# Designing a minibinder for a carboxymuconolactone decarboxylase-like protein

The target is a carboxymuconolactone decarboxylase-like domain-containing protein from the Bacteroidota/Chlorobiota group.

Target sequence: MLRPFLRRALSRTEASLGVPVDYLRYVADHDPAALLKFGLLQPATAHRKVLPPEVYHAARIAATQAADCGTCVQVEVNAARASGVAPEAIRAVLAGEPLSVPEADAVSFARMTAGGEDPTEPRQRLRERFGDRGVVELALAVATAQAYPTIKRALGFATACSRVEVEV

Starting binder sequence: DLRDELFELMVKIAKAVDKVSDKDLKALATAAIFDNQFEYFDSDDVSKEELRDMIEELRELLSELEEKARR

Co-folded model of the target and the binder:
Amino acid sequence: MLRPFLRRALSRTEASLGVPVDYLRYVADHDPAALLKFGLLQPATAHRKVLPPEVYHAARIAATQAADCGTCVQVEVNAARASGVAPEAIRAVLAGEPLSVPEADAVSFARMTAGGEDPTEPRQRLRERFGDRGVVELALAVATAQAYPTIKRALGFATACSRVEVEV
Amino acid sequence: DLRDELFELMVKIAKAVDKVSDKDLKALATAAIFDNQFEYFDSDDVSKEELRDMIEELRELLSELEEKARR
Repeated sequence: MLRPFLRRALSRTEASLGVPVDYLRYVADHDPAALLKFGLLQPATAHRKVLPPEVYHAARIAATQAADCGTCVQVEVNAARASGVAPEAIRAVLAGEPLSVPEADAVSFARMTAGGEDPTEPRQRLRERFGDRGVVELALAVATAQAYPTIKRALGFATACSRVEVEV
Repeated sequence: DLRDELFELMVKIAKAVDKVSDKDLKALATAAIFDNQFEYFDSDDVSKEELRDMIEELRELLSELEEKARR
């Protein structure tokens, strides 16, 4: 009884994302307030004011790939398409193919950051192109992209891998 | 800015939920925040009327939470 509204909201989330959200159901079952506060991550995840969507989403996809084997990457690909990123650019990030200079720098920034390396050179080039605000947006994009696969893995919902399927 | 107001309101709701022992109300507040987050996630396309409606809904929820916290 206590959980019918929350169960319905999570089913709508699942339908909207197109991927299982069983890890969110686990949190909801044990600590609804924690799930609420985790949901406040969305404003931070969505924060993009100065970066082009191609650069922003390249960083997010790369950061998510570093942390997850499939389903979170599909969510990020879907978000990139919804923001108008060309399918060819998305496929290039996923396949590790040549990218435009700012997209390549964003991918390098994201992968180095996710791997615990200081991304000194790509950060400097991105700062030159987009300013300090752009670097702040990229840092936030990488950090928030890793939060979802991280909590999913911590709770034991990331033991299976699935292939990422790109929809154009 | 309506998005700033919405975010500030969501933070107030999160704080108010910690002060309420009613599990049904906690679940309702969580569902309301989580369900509406998708429109905020796509904020570039959300109209001012939609944002205003979301804000009004959350203000009513916050009022209920604060009332229950006081008993």

Every structure and outcome here is a computer prediction, with nothing measured in an assay.

## The binder's first and second helices

What happens when the starting binder, the first template, takes Val17Leu and Asp18Glu in its first helix?

Predicted affinity decreases. Both mutations lengthen a side chain while keeping its character. Neither design can be placed reliably on the target, so contacts offer no explanation, and the template stays as it is.

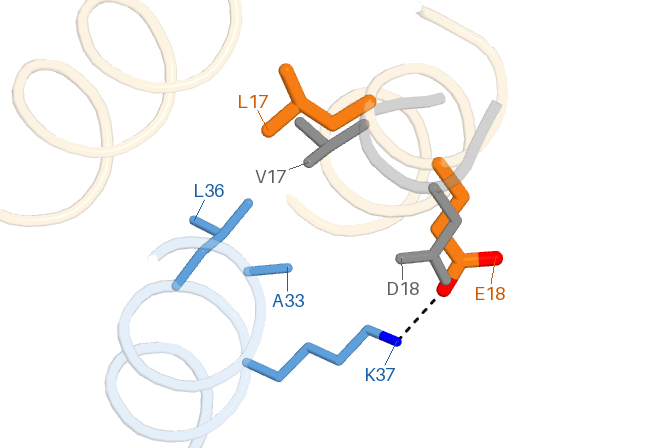
Val17Leu and Asp18Glu are shown near target Ala33, Leu36 and Lys37, with old side chains gray, new ones orange and target residues blue. Here and below, any dashes link polar atoms that lie close in one sampled model; the text counts only contacts that most of the models share.

How do Phe34Ile and Gln37Asn, in the second helix, affect the design?

They increase predicted affinity, and this mutant becomes the template. The binder now takes a defined position: its Ile34 rests against target Ala9 and Leu35, while its Asn37 hydrogen-bonds to the backbone of target Gly39 and touches Gln42. Smaller side chains may let the helix sit closer, though either mutation could be responsible.

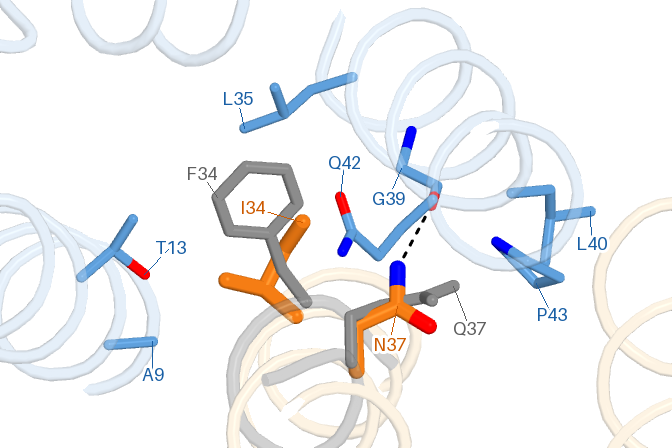
Phe34Ile and Gln37Asn appear with target Ala9, Leu35, Gly39 and Gln42.

What comes of Ile33Val with Phe41Tyr, on the same helix?

Predicted affinity is about unchanged, so the template stays. Valine meets target Leu36 as isoleucine does, but tyrosine gives up phenylalanine's contact with target Pro43. Binder Asp24 and Ala27 also let go of target Arg3, and binder Ile34 leaves target Ala9, all without evident net cost.

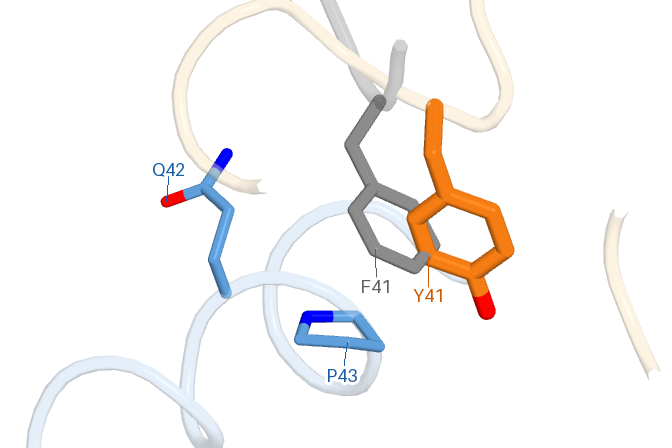
Phe41Tyr is drawn beside target Gln42 and Pro43.

## Around target Pro32, Lys37 and Arg12

What if Phe41Tyr comes with Lys23Arg and Ala27Glu instead?

Predicted affinity increases, and all three mutations are carried forward. Where binder Lys23 only grazes target Arg3, Arg23 hydrogen-bonds to the backbone of target Ala28 and Asp29 and lies against Pro32. Arginine's broad tip is well suited to donating bonds to neighboring carbonyls. Binder Glu27 keeps alanine's contact with target Arg3 and extends to Leu6 and Pro32. Binder Tyr41 again loses target Pro43, so the gain probably comes from position 23, 27 or both.

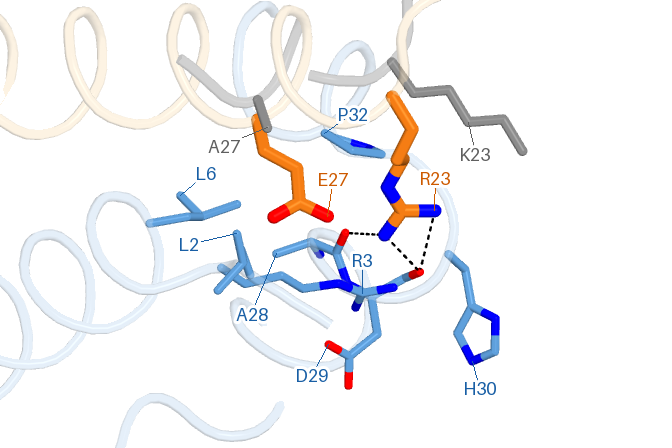
Lys23Arg and Ala27Glu are shown among target Arg3, Leu6, Ala28, Asp29 and Pro32.

How does the template respond to Asp18Met and Asp42Asn?

Predicted affinity decreases sharply, and neither mutation is kept. Binder Asp18 forms a salt bridge with target Lys37 that uncharged methionine cannot replace, while binder Asn42 gains only a faint contact with target Ser16. Binder Arg23 also loses its hold, and binder Asp4 pairs with target Lys49. This suggests that the binder shifts, perhaps because the Lys37 bridge is gone.

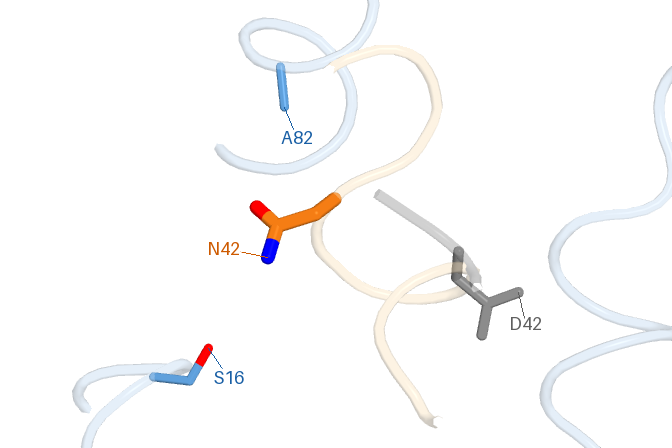
Asp42Asn appears near target Ser16 and Ala82, with the old binder laid onto the new pose.

What follows from Lys26Ile, Asp35Asn and Phe38Leu along the second helix?

An increase in predicted affinity makes this mutant the template. Binder Ile26 settles against target Pro32 and Ala33, a nonpolar patch that lysine hardly touches. Binder Leu38 lies on target Arg12 and Thr13, whereas phenylalanine has no stable partner. At binder position 35, a salt bridge to target Arg12 and contact with Ala9 give way to a hydrogen bond to Arg12. The added packing plausibly outweighs the lost charge pair, but the effects cannot be separated.

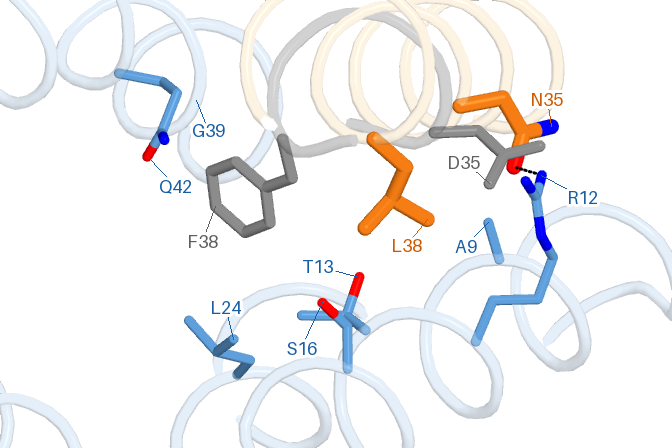
Asp35Asn and Phe38Leu are drawn with target Ala9, Arg12, Thr13 and Ser16.

What do Phe7Ile, Arg23His, Ala31Val and Leu38Lys do together?

They cause a large decrease in predicted affinity and are discarded. Binder His23 still touches target Pro32 but lacks the longer arginine's backbone hydrogen bonds, and binder Lys38 loses target Arg12 and Thr13, possibly repelled by the arginine's like charge. Binder Ile7 retains target Pro43, and binder Val31 retains target Phe5 and Leu6. Nearby, however, binder Ile26, Glu27 and Leu28 lose target Pro32, Leu6 and Phe5, respectively.

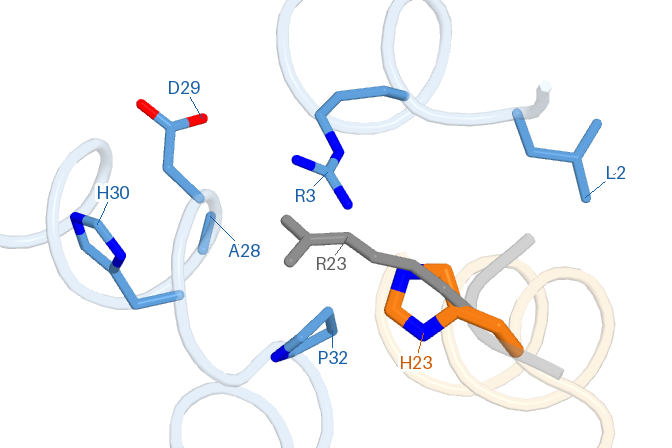
Arg23His is shown beside target Ala28, Asp29 and Pro32.

## The middle of the second helix and its flanks

How does a mutant with Thr30Val and Ala31Ile fare?

Its predicted affinity decreases steeply, leaving the template in place. Valine preserves threonine's packing against target Leu6, Pro32, Leu35 and Leu36, but has no hydroxyl to bond with the Pro32 backbone. Isoleucine meets target Phe5 and Leu6 as alanine does, and its bulk may wedge the helices apart. Consistent with that, binder Glu27, Leu28 and Ile34 lose target Pro32, Phe5 and Leu35, respectively, although binder Ile33 gains target Gly39.

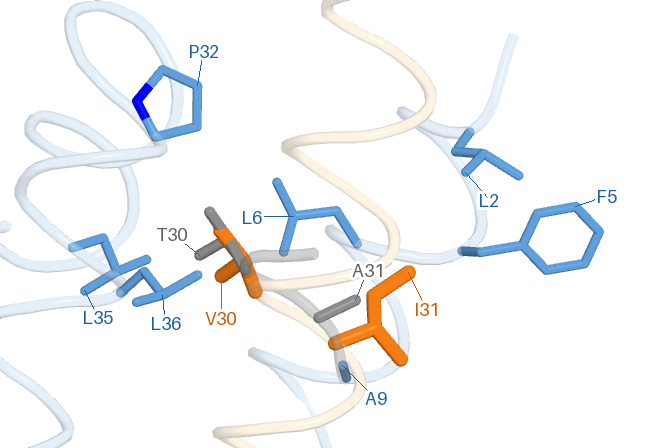
Thr30Val and Ala31Ile appear among target Phe5, Leu6, Pro32, Leu35 and Leu36.

What is the effect of Asp18Glu, Ile33Lys and Glu39Met?

Predicted affinity decreases greatly, and the mutant, which has no dependable position on the target, is dropped. In the template, Asp18 pairs with target Lys37, Ile33 covers target Leu36 and Glu39 pairs with target Arg12. Lengthening one acid, removing another and putting a charge against leucine could each contribute.

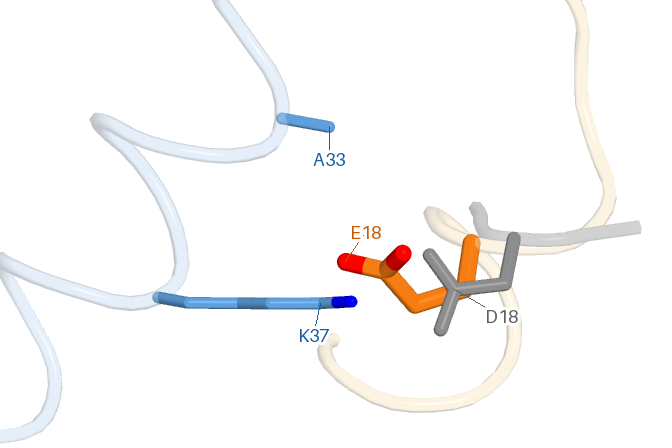
Asp18Glu is drawn near target Ala33 and Lys37, with the mutant laid onto the template's pose.

And what about Glu39Asp with Tyr40Ile?

Predicted affinity increases, and both join the template. Binder Asp39 keeps the salt bridge to target Arg12, while binder position 40 has no lasting target contact before or after. The contacts do not explain the gain, though a shorter acid might give up less flexibility on pairing.

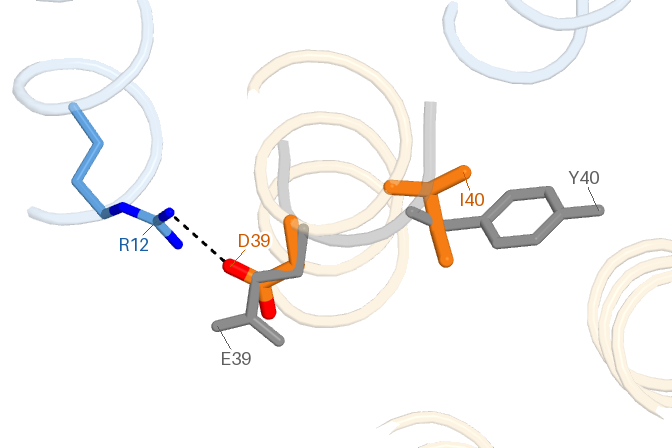
Glu39Asp and Tyr40Ile are shown with target Arg12.

What happens with Arg3Glu in the binder's first helix and Asp24Glu, Ala32Ile and Asn36Gln in its second?

The set increases predicted affinity and is carried forward. Binder Glu24 packs against and forms a salt bridge with target Arg3, just as aspartate does. The other mutated positions stay clear of the target, and binder Thr30 stops packing against target Pro32. The cause is not apparent from contacts, but glutamate and glutamine generally suit helices better than aspartate and asparagine, which may help.

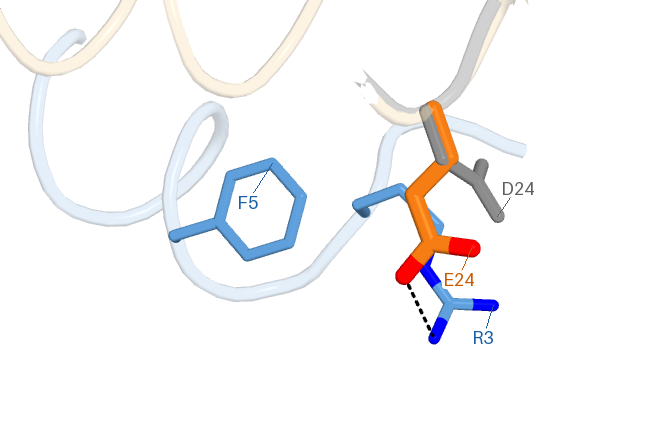
Asp24Glu appears beside target Arg3 and Phe5.

Where do Leu28Glu and Ile33Val leave the design?

Predicted affinity holds about level, and the template is retained. Binder Glu28 still meets target Phe5, presumably through the carbon part of its side chain, and binder Val33 still meets target Leu36. New packing of binder Thr30 on target Pro32 and binder Ile32 on target Phe5 brings no clear benefit.

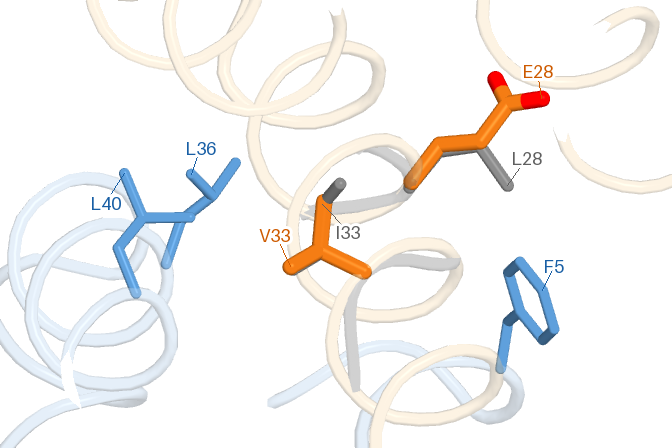
Leu28Glu and Ile33Val are drawn with target Phe5, Leu36 and Leu40.

## The rim of the interface and the third helix

How do Glu49Lys and Glu56Ala in the binder's third helix, with Arg71Gln at its tail, change things?

Predicted affinity scarcely moves, and they are not adopted. None of these positions engages the target in either design, which probably explains why their charges can change so freely.

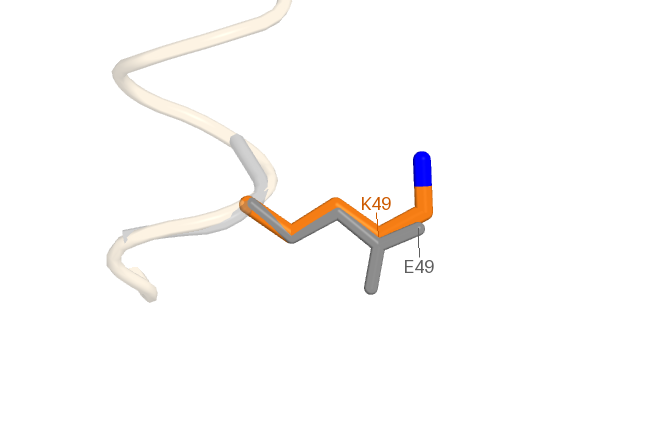
Glu49Lys is shown with no target residue close enough to draw.

What results from Ile33Asn, Asn37Tyr, Tyr41Leu and Asp42Ser?

Predicted affinity decreases, so the template stands. Binder Tyr37 touches target Gln42 but forfeits asparagine's bond to the Gly39 backbone. The template's Tyr41 by now lies across target Gln42, Pro43 and Ala46, and its Asp42 hydrogen-bonds to target Ser16; leucine and serine keep none of this. Binder Asn33 stays on target Leu36, though a polar group likely suits it less. Binder Met10 and Ile34 also lose target Leu40 and Leu35, respectively, so no single cause stands out.

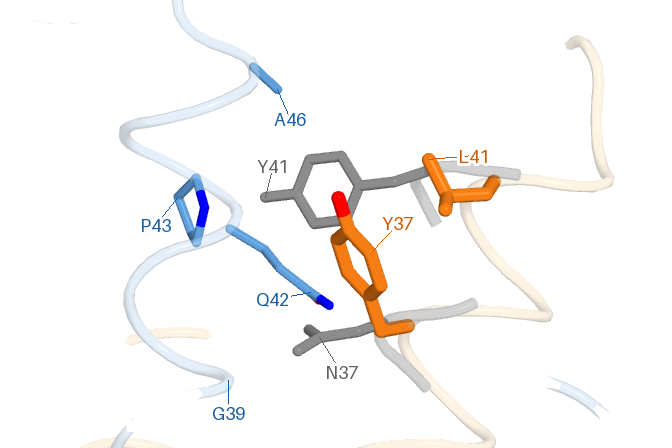
Asn37Tyr and Tyr41Leu appear with target Gly39, Gln42, Pro43 and Ala46.

What about Met10Gln, Ile33Val and Ser63Ala, one in each helix?

There is little change in predicted affinity, and none to the template. Binder Gln10 only skims target Leu40, where methionine packs, while binder Val33 keeps target Leu36 and binder position 63 remains out of contact. Binder Asn37 loses its bond to target Gly39, suggesting that this bond is dispensable here.

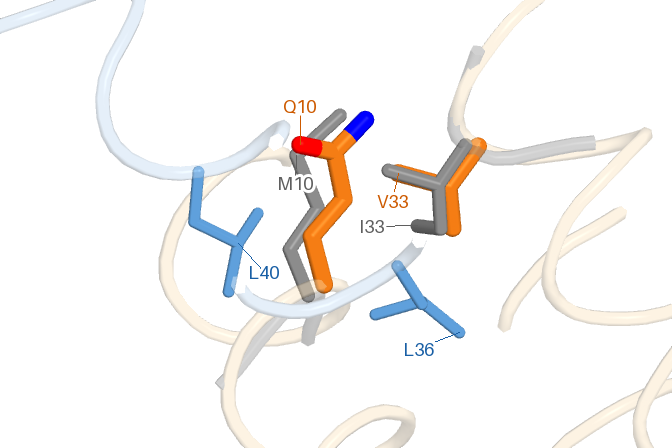
Met10Gln and Ile33Val are drawn beside target Leu36 and Leu40.

How does Leu28Glu behave when paired with Leu65Ile?

Predicted affinity stays much the same, and the pair is left behind. Binder Glu28 again holds target Phe5, and binder position 65 makes no stable contact either way. Binder Ile32 picks up target Phe5 as binder Tyr41 loses target Pro43.

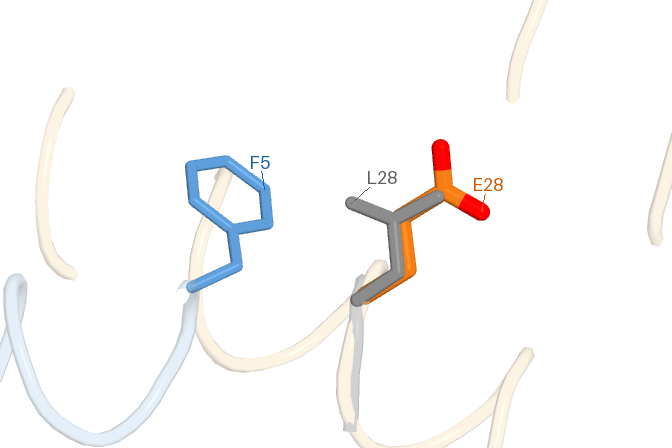
Leu28Glu is shown next to target Phe5.

## Along the second helix and the loop before it

What do Arg23His and Asp39Tyr do, toward opposite ends of the second helix?

Predicted affinity decreases by a wide margin, and the template is kept. Histidine again touches target Pro32 without bonding to the Ala28 and Asp29 backbone, and tyrosine abandons the salt bridge with target Arg12. Binder Tyr41 moves from target Gln42, Pro43 and Ala46 to Leu17. Fresh packing of binder Thr30 on target Pro32 and binder Leu38 on target Ser16 apparently cannot make up for these losses.

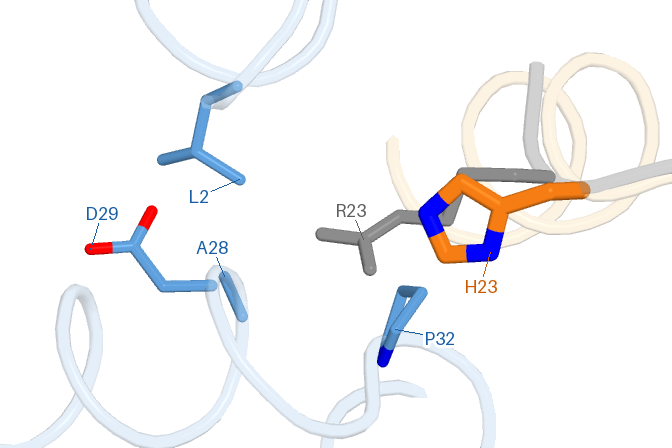
Arg23His appears with target Leu2, Ala28, Asp29 and Pro32.

What happens with Val20Ile in the binder's loop, plus Glu57Leu and Ser63Ala in its third helix?

Predicted affinity is essentially unaffected, and the mutations are not kept. Neither the old nor the new side chains make lasting contact with the target.

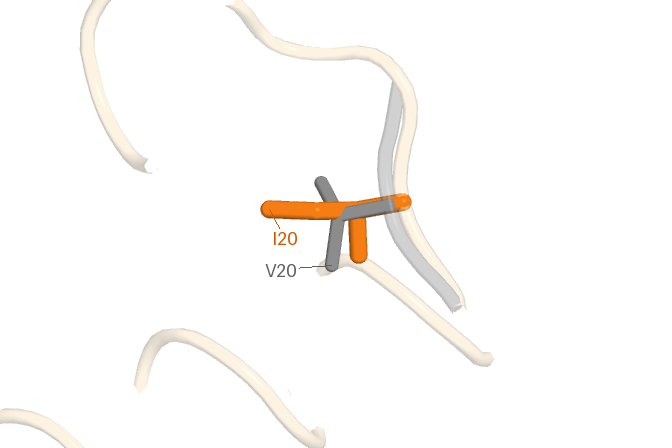
Val20Ile is drawn with no target residue near enough to include.

How does the binder take Glu27Gln, Ala29Pro, Ala31Gly and Leu38Ile?

A large decrease in predicted affinity rules this mutant out, and it can no longer be placed reliably. In the template, Glu27 touches target Leu2, Arg3, Leu6 and Pro32 and bonds to the Arg3 backbone. Binder Ala29 grazes target Leu36, binder Ala31 meets target Phe5 and Leu6, and binder Leu38 meets target Arg12 and Thr13. Proline and glycine both destabilize helices, so disruption of the main binding helix is a likely cause.

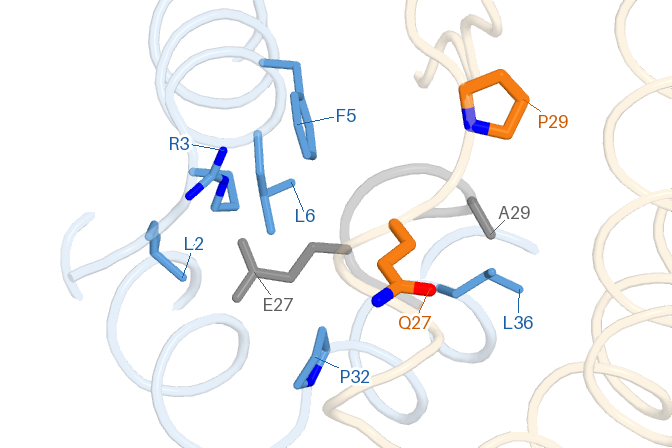
Glu27Gln and Ala29Pro are shown near target Arg3, Leu6, Pro32 and Leu36, with the mutant laid onto the template's pose.

## The whole interface

The best design is the template completed by Arg3Glu, Asp24Glu, Ala32Ile and Asn36Gln. It also carries Lys23Arg, Lys26Ile, Ala27Glu, Phe34Ile, Asp35Asn, Gln37Asn, Phe38Leu, Glu39Asp, Tyr40Ile and Phe41Tyr. Its predicted affinity is far above that of the starting binder, and its interface is modelled with confidence.

Final binder sequence: DLEDELFELMVKIAKAVDKVSDRELIELATAIIINQNLDIYDSDDVSKEELRDMIEELRELLSELEEKARR

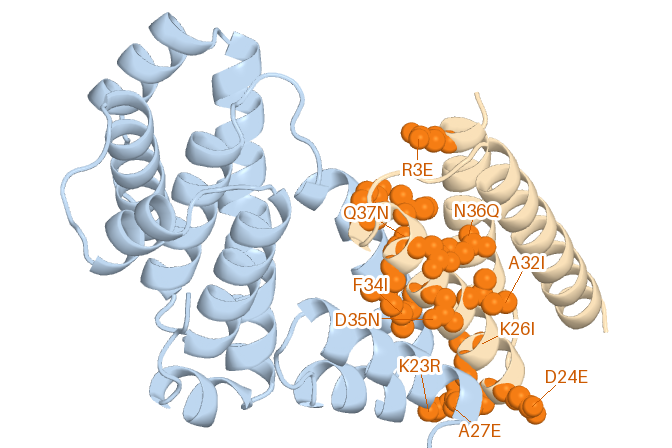
The final complex is shown with the target pale blue, the binder pale orange and side chains that differ from the start as orange spheres.

The predictions favor an unbroken second helix that presents compact side chains to target Phe5, Leu6, Ala9, Pro32, Leu35 and Leu36. On the binder, that means isoleucine at 26 and 34, isoleucine or valine at 33, a small alanine at 31 and a hydrogen-bonding threonine at 30. Farther along, binder Leu38 covers target Arg12 and Thr13, and an aromatic residue at binder position 41 lies by target Pro43.

Around this core, they favor polar anchors: arginine at binder position 23 for the backbone of target Ala28 and Asp29, glutamate at 27 reaching target Arg3, and acids at binder positions 18, 24 and 39 facing target Lys37, Arg3 and Arg12. Binder Asn35, Asn37 and Asp42 add hydrogen bonds, while binder positions 10 and 28 and the third helix tolerate the changes tried.

Because mutations come in groups, the warnings are inferences. The predictions argue against histidine at binder position 23, removing the acid at 18 or 39, losing the hydroxyl at 30, adding bulk at 31, lysine at 33 or 38, and proline or glycine within the binding helix.